The surface covered by this nanobody was formed by two helical stretches and the N-terminal end of a polyprenyl synthetase from Xanthomonadaceae. It offered a patch of aliphatic side chains bordered by charged, mostly acidic residues.

Target sequence: MDIEALLGAALREAGYGQDAIGSAMPRILRILEAEDVRIEMGRDLSRKEREYVRLQLELGLSVREVVAGLKSR

Starting nanobody sequence: QWQLVESGGGLVQAGGSLRLSCTASGRISSIDIFGWYRQTAGNEREWVAFIIPGGLTLYADSVKGRFTISRDNAKNTVYLQMNSLKPEDTAVYYCARYSRGLGTTIVDDYWGQGTPVTVSS

Here is the predicted structure of the unmutated complex.
């Protein structure tokens, strides 16, 4: 099962129209990816590190690329 | 293996409150999605609420403002606080866990046995 399908169905039941789902879904998926980065790092991230993660994911970097960037610092 | 056990259901008068609990047999993961569903006889299971990594919560329109989903990782427990209950909230309530791999893939889904809730008028 695809997480987008799961969350899309939930957002429809929450009263979102299709256009609103389309704009909200990327932001929700970035939240999930940010948690994946934290788990892969194996520690809590600082506020500056969390901002870095958010910005890199917004630019389209993968979880793997962001983790590599954090570990090289 | 992984088990989810719901509790806290029962009979309550309209306008009343109940708190459902869903306790996992193993440590709950911060990347998993947990939710509540409900089902009446002869109908499809209806989504009620999700709690998503990062603390984001989503609610079905029919329960917004009345129900609150939360989690307590120390107790391996997810809760559904149900306030201002209506007879139409009568259902069997199921806890669900969606385990995740990397990316957008859901690896498995796990379900409790259900806890019945009856709201009398």
């Amino acid at each position: 099962m695809d997480i987008e399908a799961l969350l899309g169905a939930a957002l429809r039941e929450a009263g979102y129209g299709q256009d609103a789902i389309g704009s909200a879904m990327p932001r929700i998926l970035r939240i999930l990816e940010a948690e994946d980065v934290r788990i892969e790092m194996g520690r809590d991230l600082s506020r500056k590190e969390r901002e870095y993660v958010r910005l890199q994911l917004e630019l389209g970097l993968s979880v793997r690329e962001v983790v590599a960037g954090l570990k090289s610092r | 293996q992984w088990q989810l056990v719901e509790s806290g259901g029962g009979l309550v008068q309209a306008g009343g409150s109940l708190r459902l609990s869903c306790t996992a047999s193993g440590r709950i993961s911060s990347i998993d999605i947990f939710g509540w569903y409900r089902q009446t006889a002869g109908n499809e299971r209806e989504w009620v609420a999700f709690i998503i990594p990062g603390g984001l919560t989503l609610y079905a329109d029919s329960v917004k403002g009345r129900f609150t989903i939360s989690r307590d990782n120390a107790k391996n427990t997810v809760y559904l606080q149900m306030n201002s209950l209506k007879p139409e909230d009568t259902a069997v309530y199921y806890c669900a866990r969606y385990s995740r791999g990397l990316g957008t893939t859901i690896v498995d889904d796990y379900w409790g046995q259900g806890t019945p809730v009856t709201v009398s008028s």

All structures and binding effects described here were model predictions, and experiments might show something different. Residues are numbered sequentially along each chain, without an antibody numbering scheme.

At the start, the binder's framework and CDR2 covered the target helix running from Ile3 to Ala14, while CDR1 met Glu35, Arg38 and Ile39 on the other helix. CDR3 reached target Asp36 and formed backbone hydrogen bonds with the N-terminal segment. Each trial altered the current lead, meaning the best design up to that point.

Trial 1 introduced I52Y+Y59F+R100Y. In CDR2, Ile52 had rested against target Leu7 and Leu32, and Tyr59 had grazed Ala14. In CDR3, Arg100 had touched target Ile3 and Leu32 and formed a salt bridge with Asp36. When modelled, the combination appeared to impair binding severely, and it was discarded. No reliable pose emerged. Loss of the salt bridge and crowding by the new rings were both plausible causes.

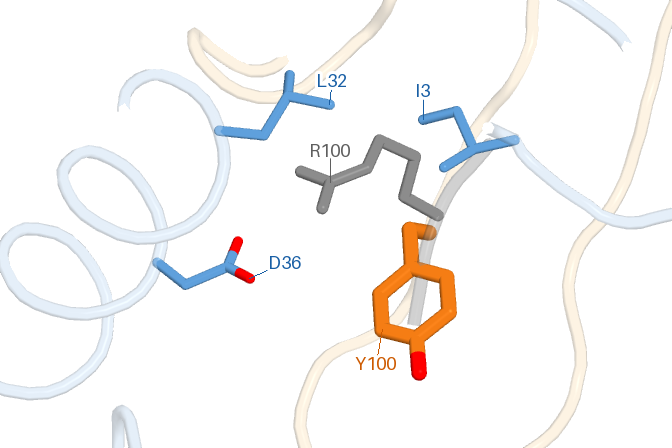
R100Y is laid onto the earlier design's pose, with the old side chain gray, the new one orange, and target Ile3, Leu32 and Asp36 blue. Throughout, dashed lines are the polar contacts of just the one model drawn; a bond that most other predictions lack is treated as absent in the text.

Trial 2 tested I33Y+Y59W+Y98W. Ile33 in CDR1 had contacted target Ile3, Tyr59 had brushed Ala14, and Tyr98 in CDR3 had lain against Leu6. Relative to the current lead, the variant was predicted to be a poorer binder and was dropped. It could not be placed with confidence. All three side chains had grown, so excess bulk may have contributed.

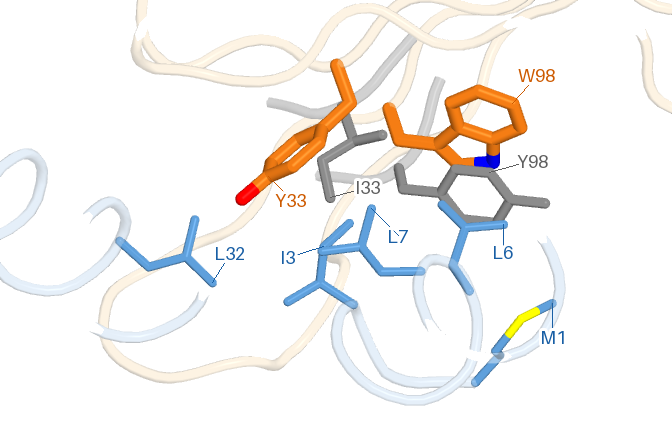
I33Y+Y98W is shown with target Met1, Ile3, Leu6, Leu7 and Leu32.

Trial 3 made the single replacement Y98H, at the ring that lay against target Leu6. As a result, predicted affinity was gained, and this variant became the current lead. His98 still met Leu6, but its loop engaged differently. Binder Gly103 gained a backbone hydrogen bond to target Asp36, and Thr105 took over from Thr104 in pairing with the backbone of target Ile3. Binder Ile106 lost its bond to Met1, and Ile52 loosened from Leu32. The smaller ring may have let CDR3 settle more favorably.

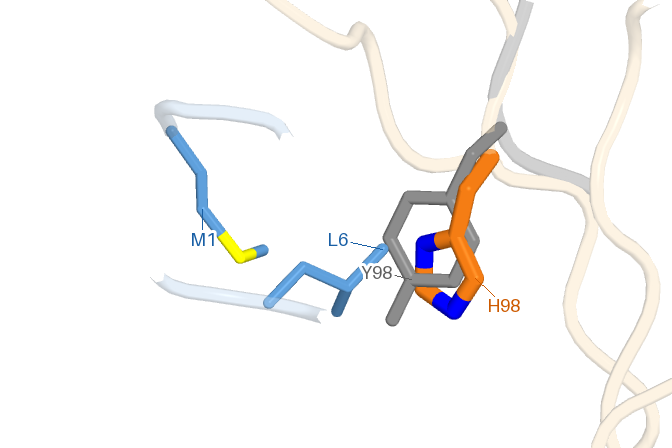
Y98H is shown beside target Met1 and Leu6.

Trial 4 examined L102V in CDR3, where leucine had touched target Asp36 and Ile39. Following the replacement, computed binding was essentially unaltered, and the lead was unchanged. Valine kept both contacts and added Glu40, suggesting that a shorter aliphatic side chain sufficed.

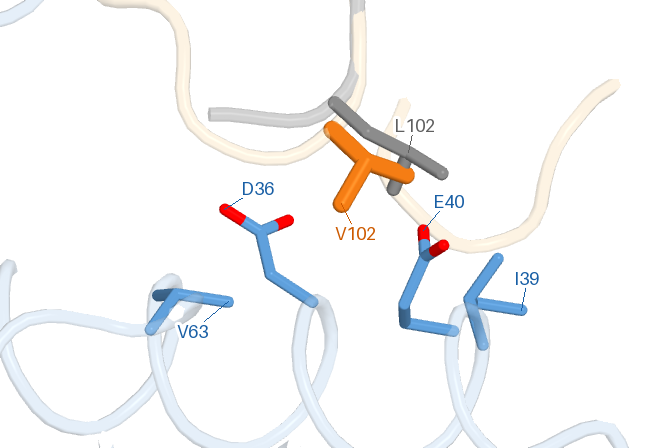
L102V is shown with target Asp36, Ile39, Glu40 and Val63.

Trial 5 combined I31H+L102R+V107W. Ile31 in CDR1 had leaned on target Glu35 and Ile39, and Leu102 on Asp36 and Ile39. Val107 in CDR3 had touched target Met1 and Ile3 and bonded to the Met1 backbone. Predicted affinity declined steeply from the current lead, which was retained. Without a dependable pose, the cause remained uncertain, although three aliphatic contacts had been handed to bulkier or more polar groups.

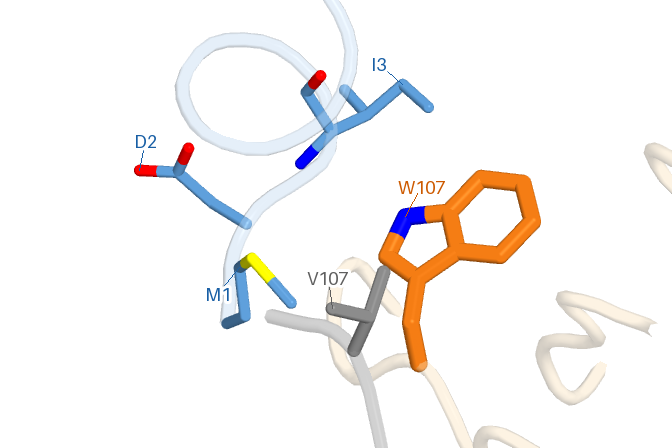
V107W is shown beside target Met1, Asp2 and Ile3.

Trial 6 introduced S30D+I106G+V107L. Ser30 in CDR1 had hydrogen-bonded to target Glu35 and Arg38, Ile106 had skimmed Met1 and Asp2, and Val107 had held Met1 and Ile3. In the model, this set appeared to weaken binding greatly, and it was rejected. No trustworthy pose was found. Aspartate might have been repelled by target Glu35, or glycine might have made CDR3 too flexible.

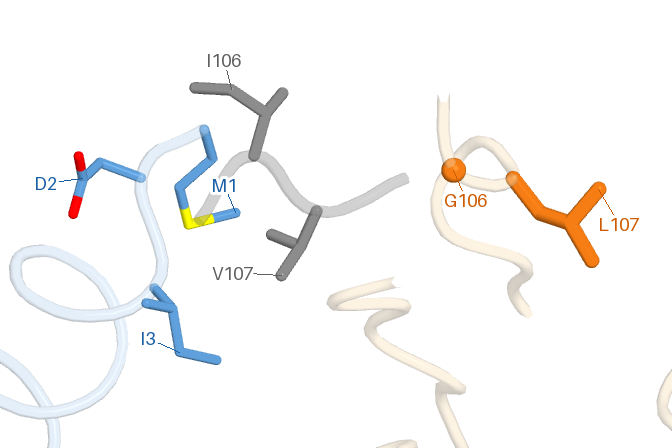
I106G+V107L is laid onto the earlier design's pose beside target Met1, Asp2 and Ile3.

Trial 7 tested I31P+F50Y+L102M. Ile31 had contacted target Glu35 and Ile39, Phe50 in CDR2 had covered Leu6 and Ala10, and Leu102 had met Asp36 and Ile39. Relative to the current lead, the variant was predicted to be a roughly equivalent binder and was not adopted. Proline and tyrosine preserved their predecessors' contacts. Methionine exchanged target Ile39 for Glu40 and Val63, while binder Ser30 lost its bond to Arg38. The largely conserved nonpolar coverage probably explained the tolerance.

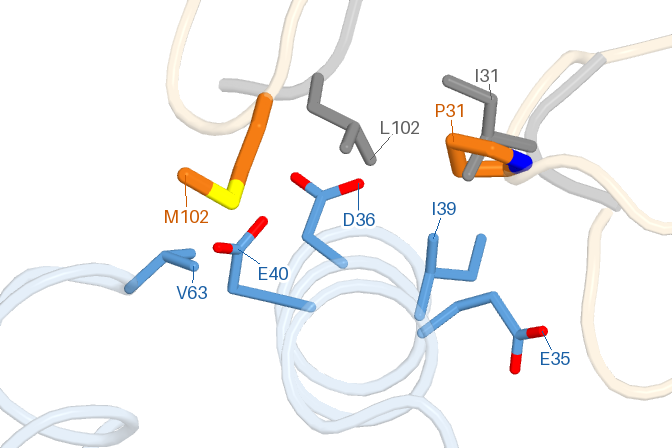
I31P+L102M is shown with target Glu35, Asp36, Ile39, Glu40 and Val63.

Trial 8 made I106L, where isoleucine had only brushed target Met1 and Asp2. As a result, predicted affinity was neither appreciably gained nor lost, and the lead stood. Leucine remained just as peripheral, which likely explained the result, although binder Ile33 picked up a contact with target Leu7.

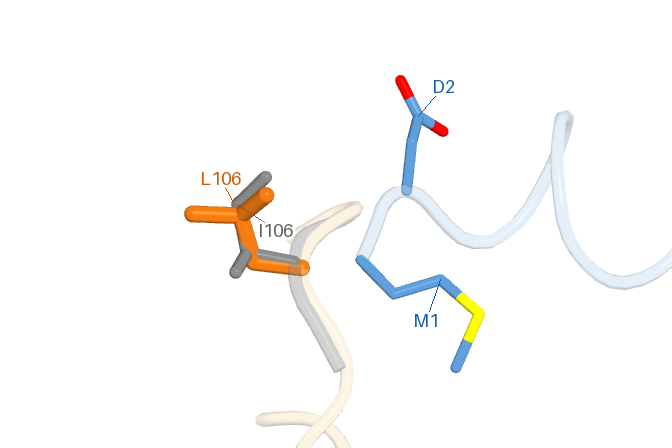
I106L is shown beside target Met1 and Asp2.

Trial 9 combined S30V+I31Y+D109W. Ser30 had bonded to target Glu35 and Arg38, Ile31 had rested on Glu35 and Ile39, and Asp109 in CDR3 had grazed Met1. Following these replacements, computed binding was sharply reduced, and the variant was discarded. Val30 reached target Ile39, Tyr31 touched Asp36 and Ile39 and bonded to Glu40, and Trp109 covered Met1 and Leu6. However, the serine's hydrogen bonds vanished, as did the backbone pairing of binder Thr105 with target Ile3. The added contacts apparently could not repay those losses.

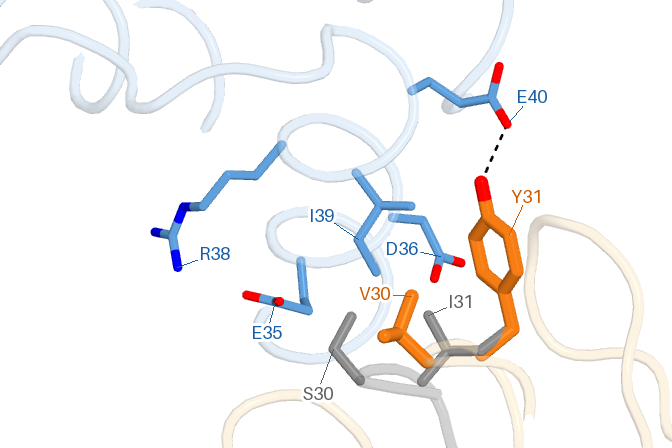
S30V+I31Y is shown with target Glu35, Asp36, Arg38, Ile39 and Glu40.

Trial 10 examined I52T, at a side chain in loose contact with target Leu7, Ile28 and Leu32. Predicted affinity fell below that of the current lead, so isoleucine stayed. Threonine touched Leu32, and both it and the backbone of binder Gly54 bonded to target Glu35. Elsewhere, binder Pro53 lost contact with Leu32, Ile33 with Ile3, and Ser30 its bond to Arg38, while binder Glu46 approached the like-charged target Glu13. A small polar residue seemed ill suited to this hydrophobic patch, despite the new hydrogen bonds.

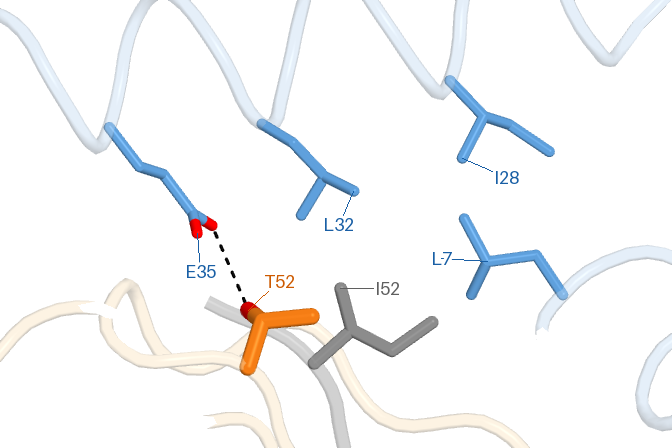
I52T is shown with target Leu7, Ile28, Leu32 and Glu35.

Trial 11 introduced L102V+I106T+V107L, all in CDR3. Leu102 had touched target Asp36 and Ile39, Ile106 had skimmed Met1 and Asp2, and Val107 had held Met1 and Ile3. When modelled, the combination appeared to enhance binding, and it became the current lead. Val102 added target Glu40, and Thr106 remained peripheral. Leu107 kept the backbone bond to Met1 while resting against Asp2, Ile3 and Leu6. Because L102V alone had been neutral, the longer reach of Leu107 was an attractive explanation, but its effect was not isolated.

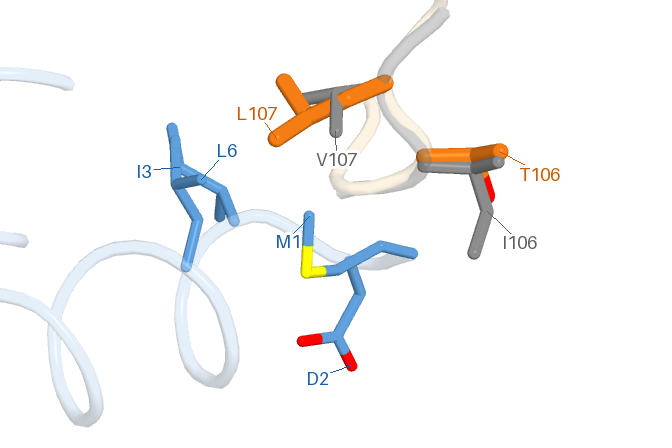
I106T+V107L is shown with target Met1, Asp2, Ile3 and Leu6.

Trial 12 tested F50Y+R100I+T105A. Phe50 had covered target Leu6 and Ala10, Arg100 had paired with Asp36, and Thr105 had touched Ile3 and bonded to its backbone. Relative to the current lead, the variant was predicted to be a much poorer binder and was dropped. Its pose was unresolved. Since F50Y had been tolerated in trial 7, suspicion fell on the missing salt bridge or the shortened side chain at position 105.

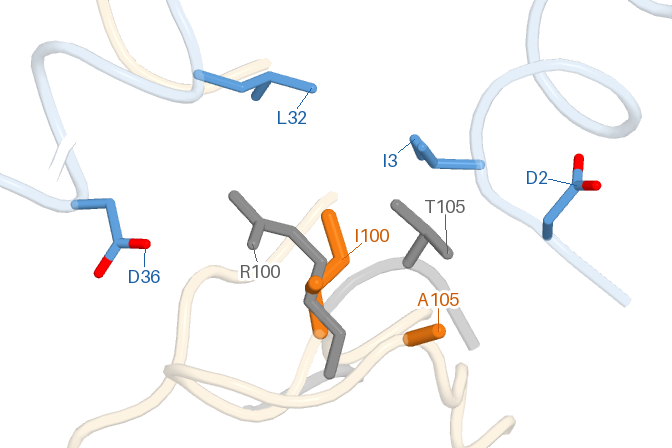
R100I+T105A is shown with target Asp2, Ile3, Leu32 and Asp36.

Trial 13 combined S30H+F50L+V102N. Ser30 had bonded to target Glu35 and Arg38, Phe50 had covered Leu6 and Ala10, and Val102 had met Asp36, Ile39 and Glu40. As a result of these replacements, predicted affinity was lost, and none was kept. His30 touched target Arg38 and Ile39 without the serine's hydrogen bonds, and Leu50 retained the same partners. Asn102 bonded to Glu40 and the Asp36 backbone but left Ile39. Any of the three changes could have contributed.

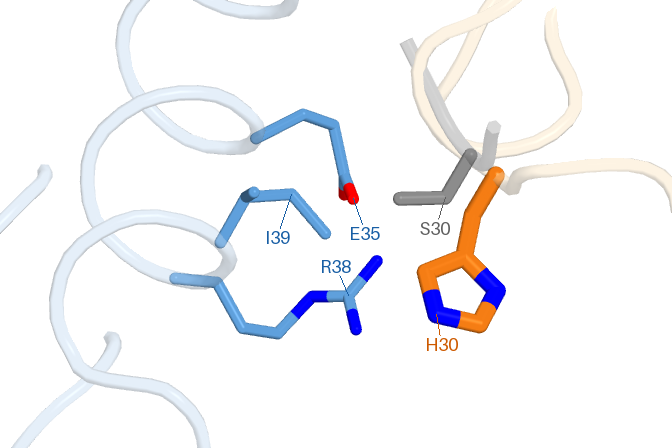
S30H is shown beside target Glu35, Arg38 and Ile39.

Trial 14 introduced S30E+T105N+T106W. Ser30 had bridged target Glu35 and Arg38, Thr105 had held Ile3, and Thr106 had grazed Met1 and Asp2. Following the change, computed binding was reduced, and the lead stood. Asn105 preserved the hold on Ile3, and Trp106 lay against Met1 and Asp2. Glu30 formed a salt bridge with target Arg38 but sat close to Glu35, and binder Val102 lost Ile39. Charge repulsion may have outweighed the additions.

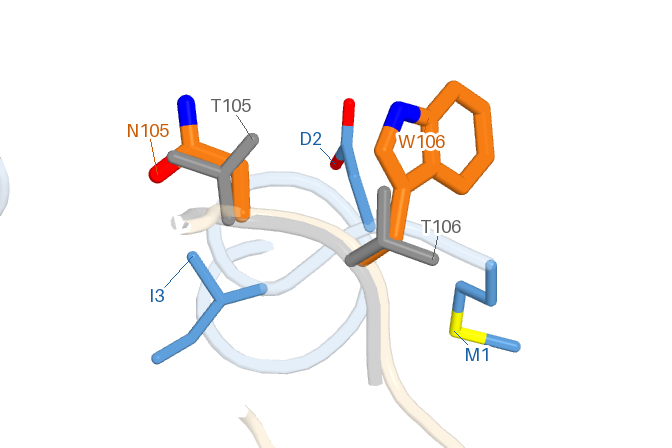
T105N+T106W is shown with target Met1, Asp2 and Ile3.

Trial 15 tested I31E+R100L+V102R. Ile31 had rested on target Glu35 and Ile39, Arg100 had paired with Asp36, and Val102 had touched Asp36, Ile39 and Glu40. Predicted affinity dropped far below that of the current lead, and the set was rejected. No credible pose was obtained. An arginine at position 102 apparently could not make up for removing the salt bridge and placing a carboxylate beside an acidic helix.

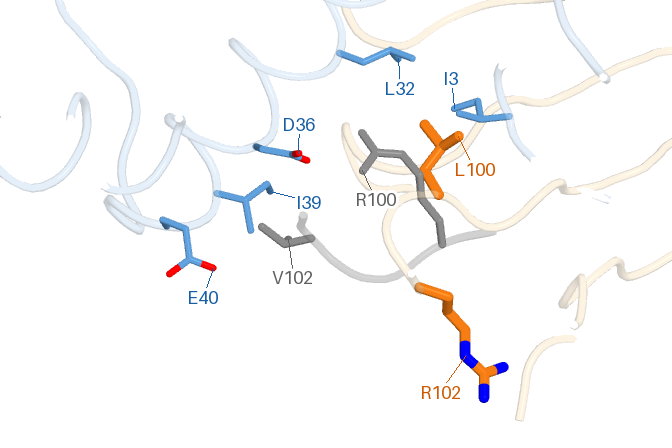
R100L+V102R is laid onto the earlier design's pose with target Ile3, Leu32, Asp36, Ile39 and Glu40.

Trial 16 made S30E alone, replacing the serine that bonded to target Glu35 and Arg38. In the model, it appeared to impair binding and was not kept. Glutamate formed a salt bridge with Arg38 and touched Ile39, but binder Ile31 lost Glu35 and Val102 lost Ile39. The longer side chain seemed to gain its ion pair at its neighbors' expense.

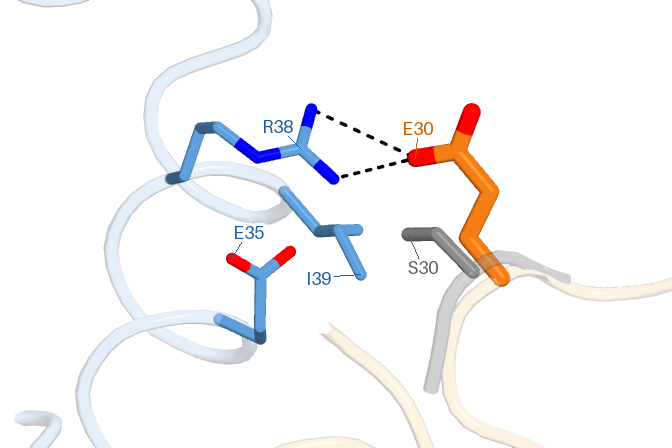
S30E is shown beside target Glu35, Arg38 and Ile39.

Trial 17 combined F34L+I52L+G55D. Phe34 in CDR1 and Gly55 in CDR2 had made no persistent target contact, while Ile52 had lightly touched target Leu7, Ile28 and Leu32. Relative to the current lead, the variant was predicted to be a better binder, and it took over as lead. Leu52 settled against Leu7 and Leu32, and binder Ile33 gained Leu6 and Leu7. Closer hydrophobic packing was the likely benefit. Leu34 and Asp55 stayed off the interface, but indirect contributions could not be excluded.

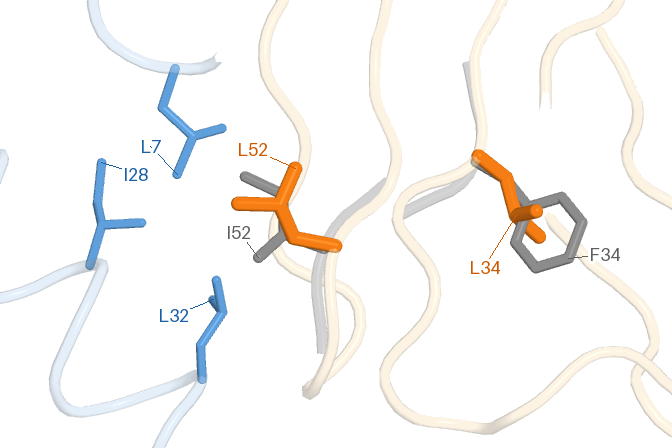
F34L+I52L is shown with target Leu7, Ile28 and Leu32.

Trial 18 examined V102N, where valine had contacted target Asp36, Ile39 and Glu40. As a result, predicted affinity was lost, and valine was retained. Asparagine bonded to Glu40 but gave up the packing, and binder Gly103 lost its backbone bond to Asp36. The position appeared to prefer a nonpolar side chain despite its acidic surroundings.

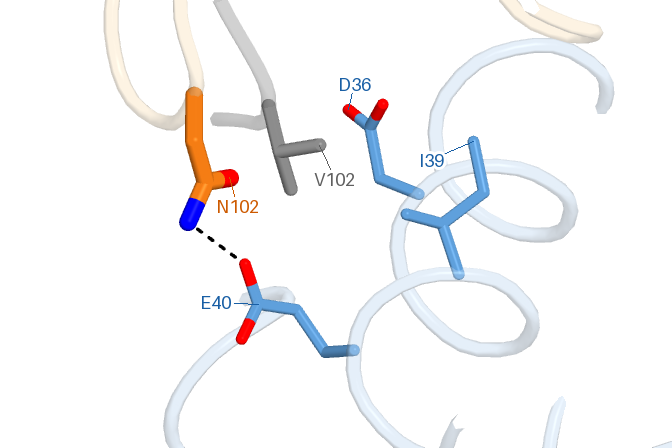
V102N is shown beside target Asp36, Ile39 and Glu40.

Trial 19 made I31E, at the residue lying on target Glu35 and Ile39. Following this replacement, computed binding was greatly reduced, and the lead was unchanged. Glutamate only grazed Asp36 and Ile39, and binder Ser30 lost its hold on Glu35 and Arg38. Repulsion from the acidic helix, together with lost nonpolar contact, probably dislodged this part of CDR1.

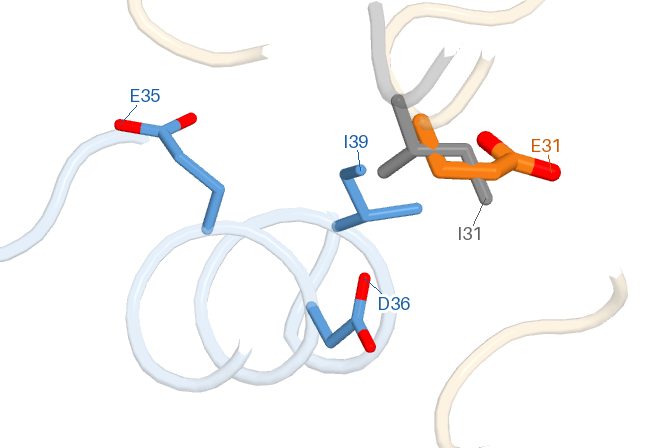
I31E is shown beside target Glu35, Asp36 and Ile39.

The best design overall came from trial 17. It carried F34L+I52L+G55D+Y98H+L102V+I106T+V107L and was predicted to bind far better than the starting nanobody, with a confidently modelled interface.

Final nanobody sequence: QWQLVESGGGLVQAGGSLRLSCTASGRISSIDILGWYRQTAGNEREWVAFILPGDLTLYADSVKGRFTISRDNAKNTVYLQMNSLKPEDTAVYYCARHSRGVGTTTLDDYWGQGTPVTVSS

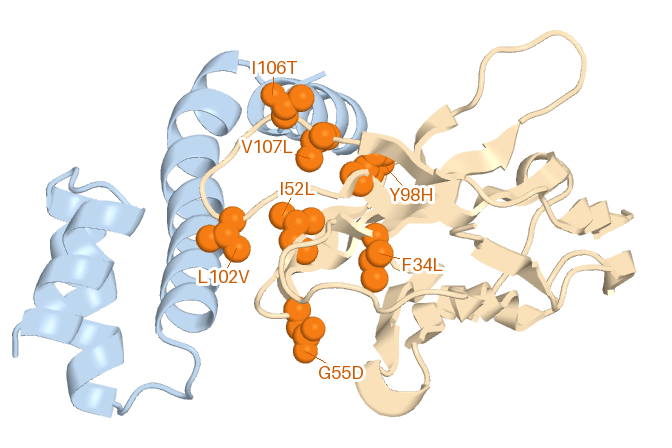
The final complex is shown with the target pale blue, the binder pale orange, and side chains that differ from the start as orange spheres.

Taken together, the predictions favored close, largely nonpolar coverage of the target's aliphatic patch. Binder Ile33, Phe50, Leu52 and Leu107 covered target Ile3, Leu6, Leu7 and Leu32, flanked by the untested binder residues Trp47, Pro53, Leu56 and Leu58. Histidine was preferred to tyrosine at position 98, and the backbones of positions 105 and 107 secured the target's N-terminal segment. Along the charged helix, the favored binder had a small hydrogen-bonding serine at 30, a compact nonpolar residue at 31, arginine at 100 facing target Asp36, and a nonpolar side chain at 102.

The predictions disfavored glutamate at 30 and especially at 31, threonine at 52 and asparagine at 102. Removing Arg100 or adding several large aromatic residues also fared poorly, although that evidence came only from combined replacements. A new hydrogen bond or salt bridge brought no predicted benefit when it came at the cost of the nonpolar packing at positions 31, 53 or 102.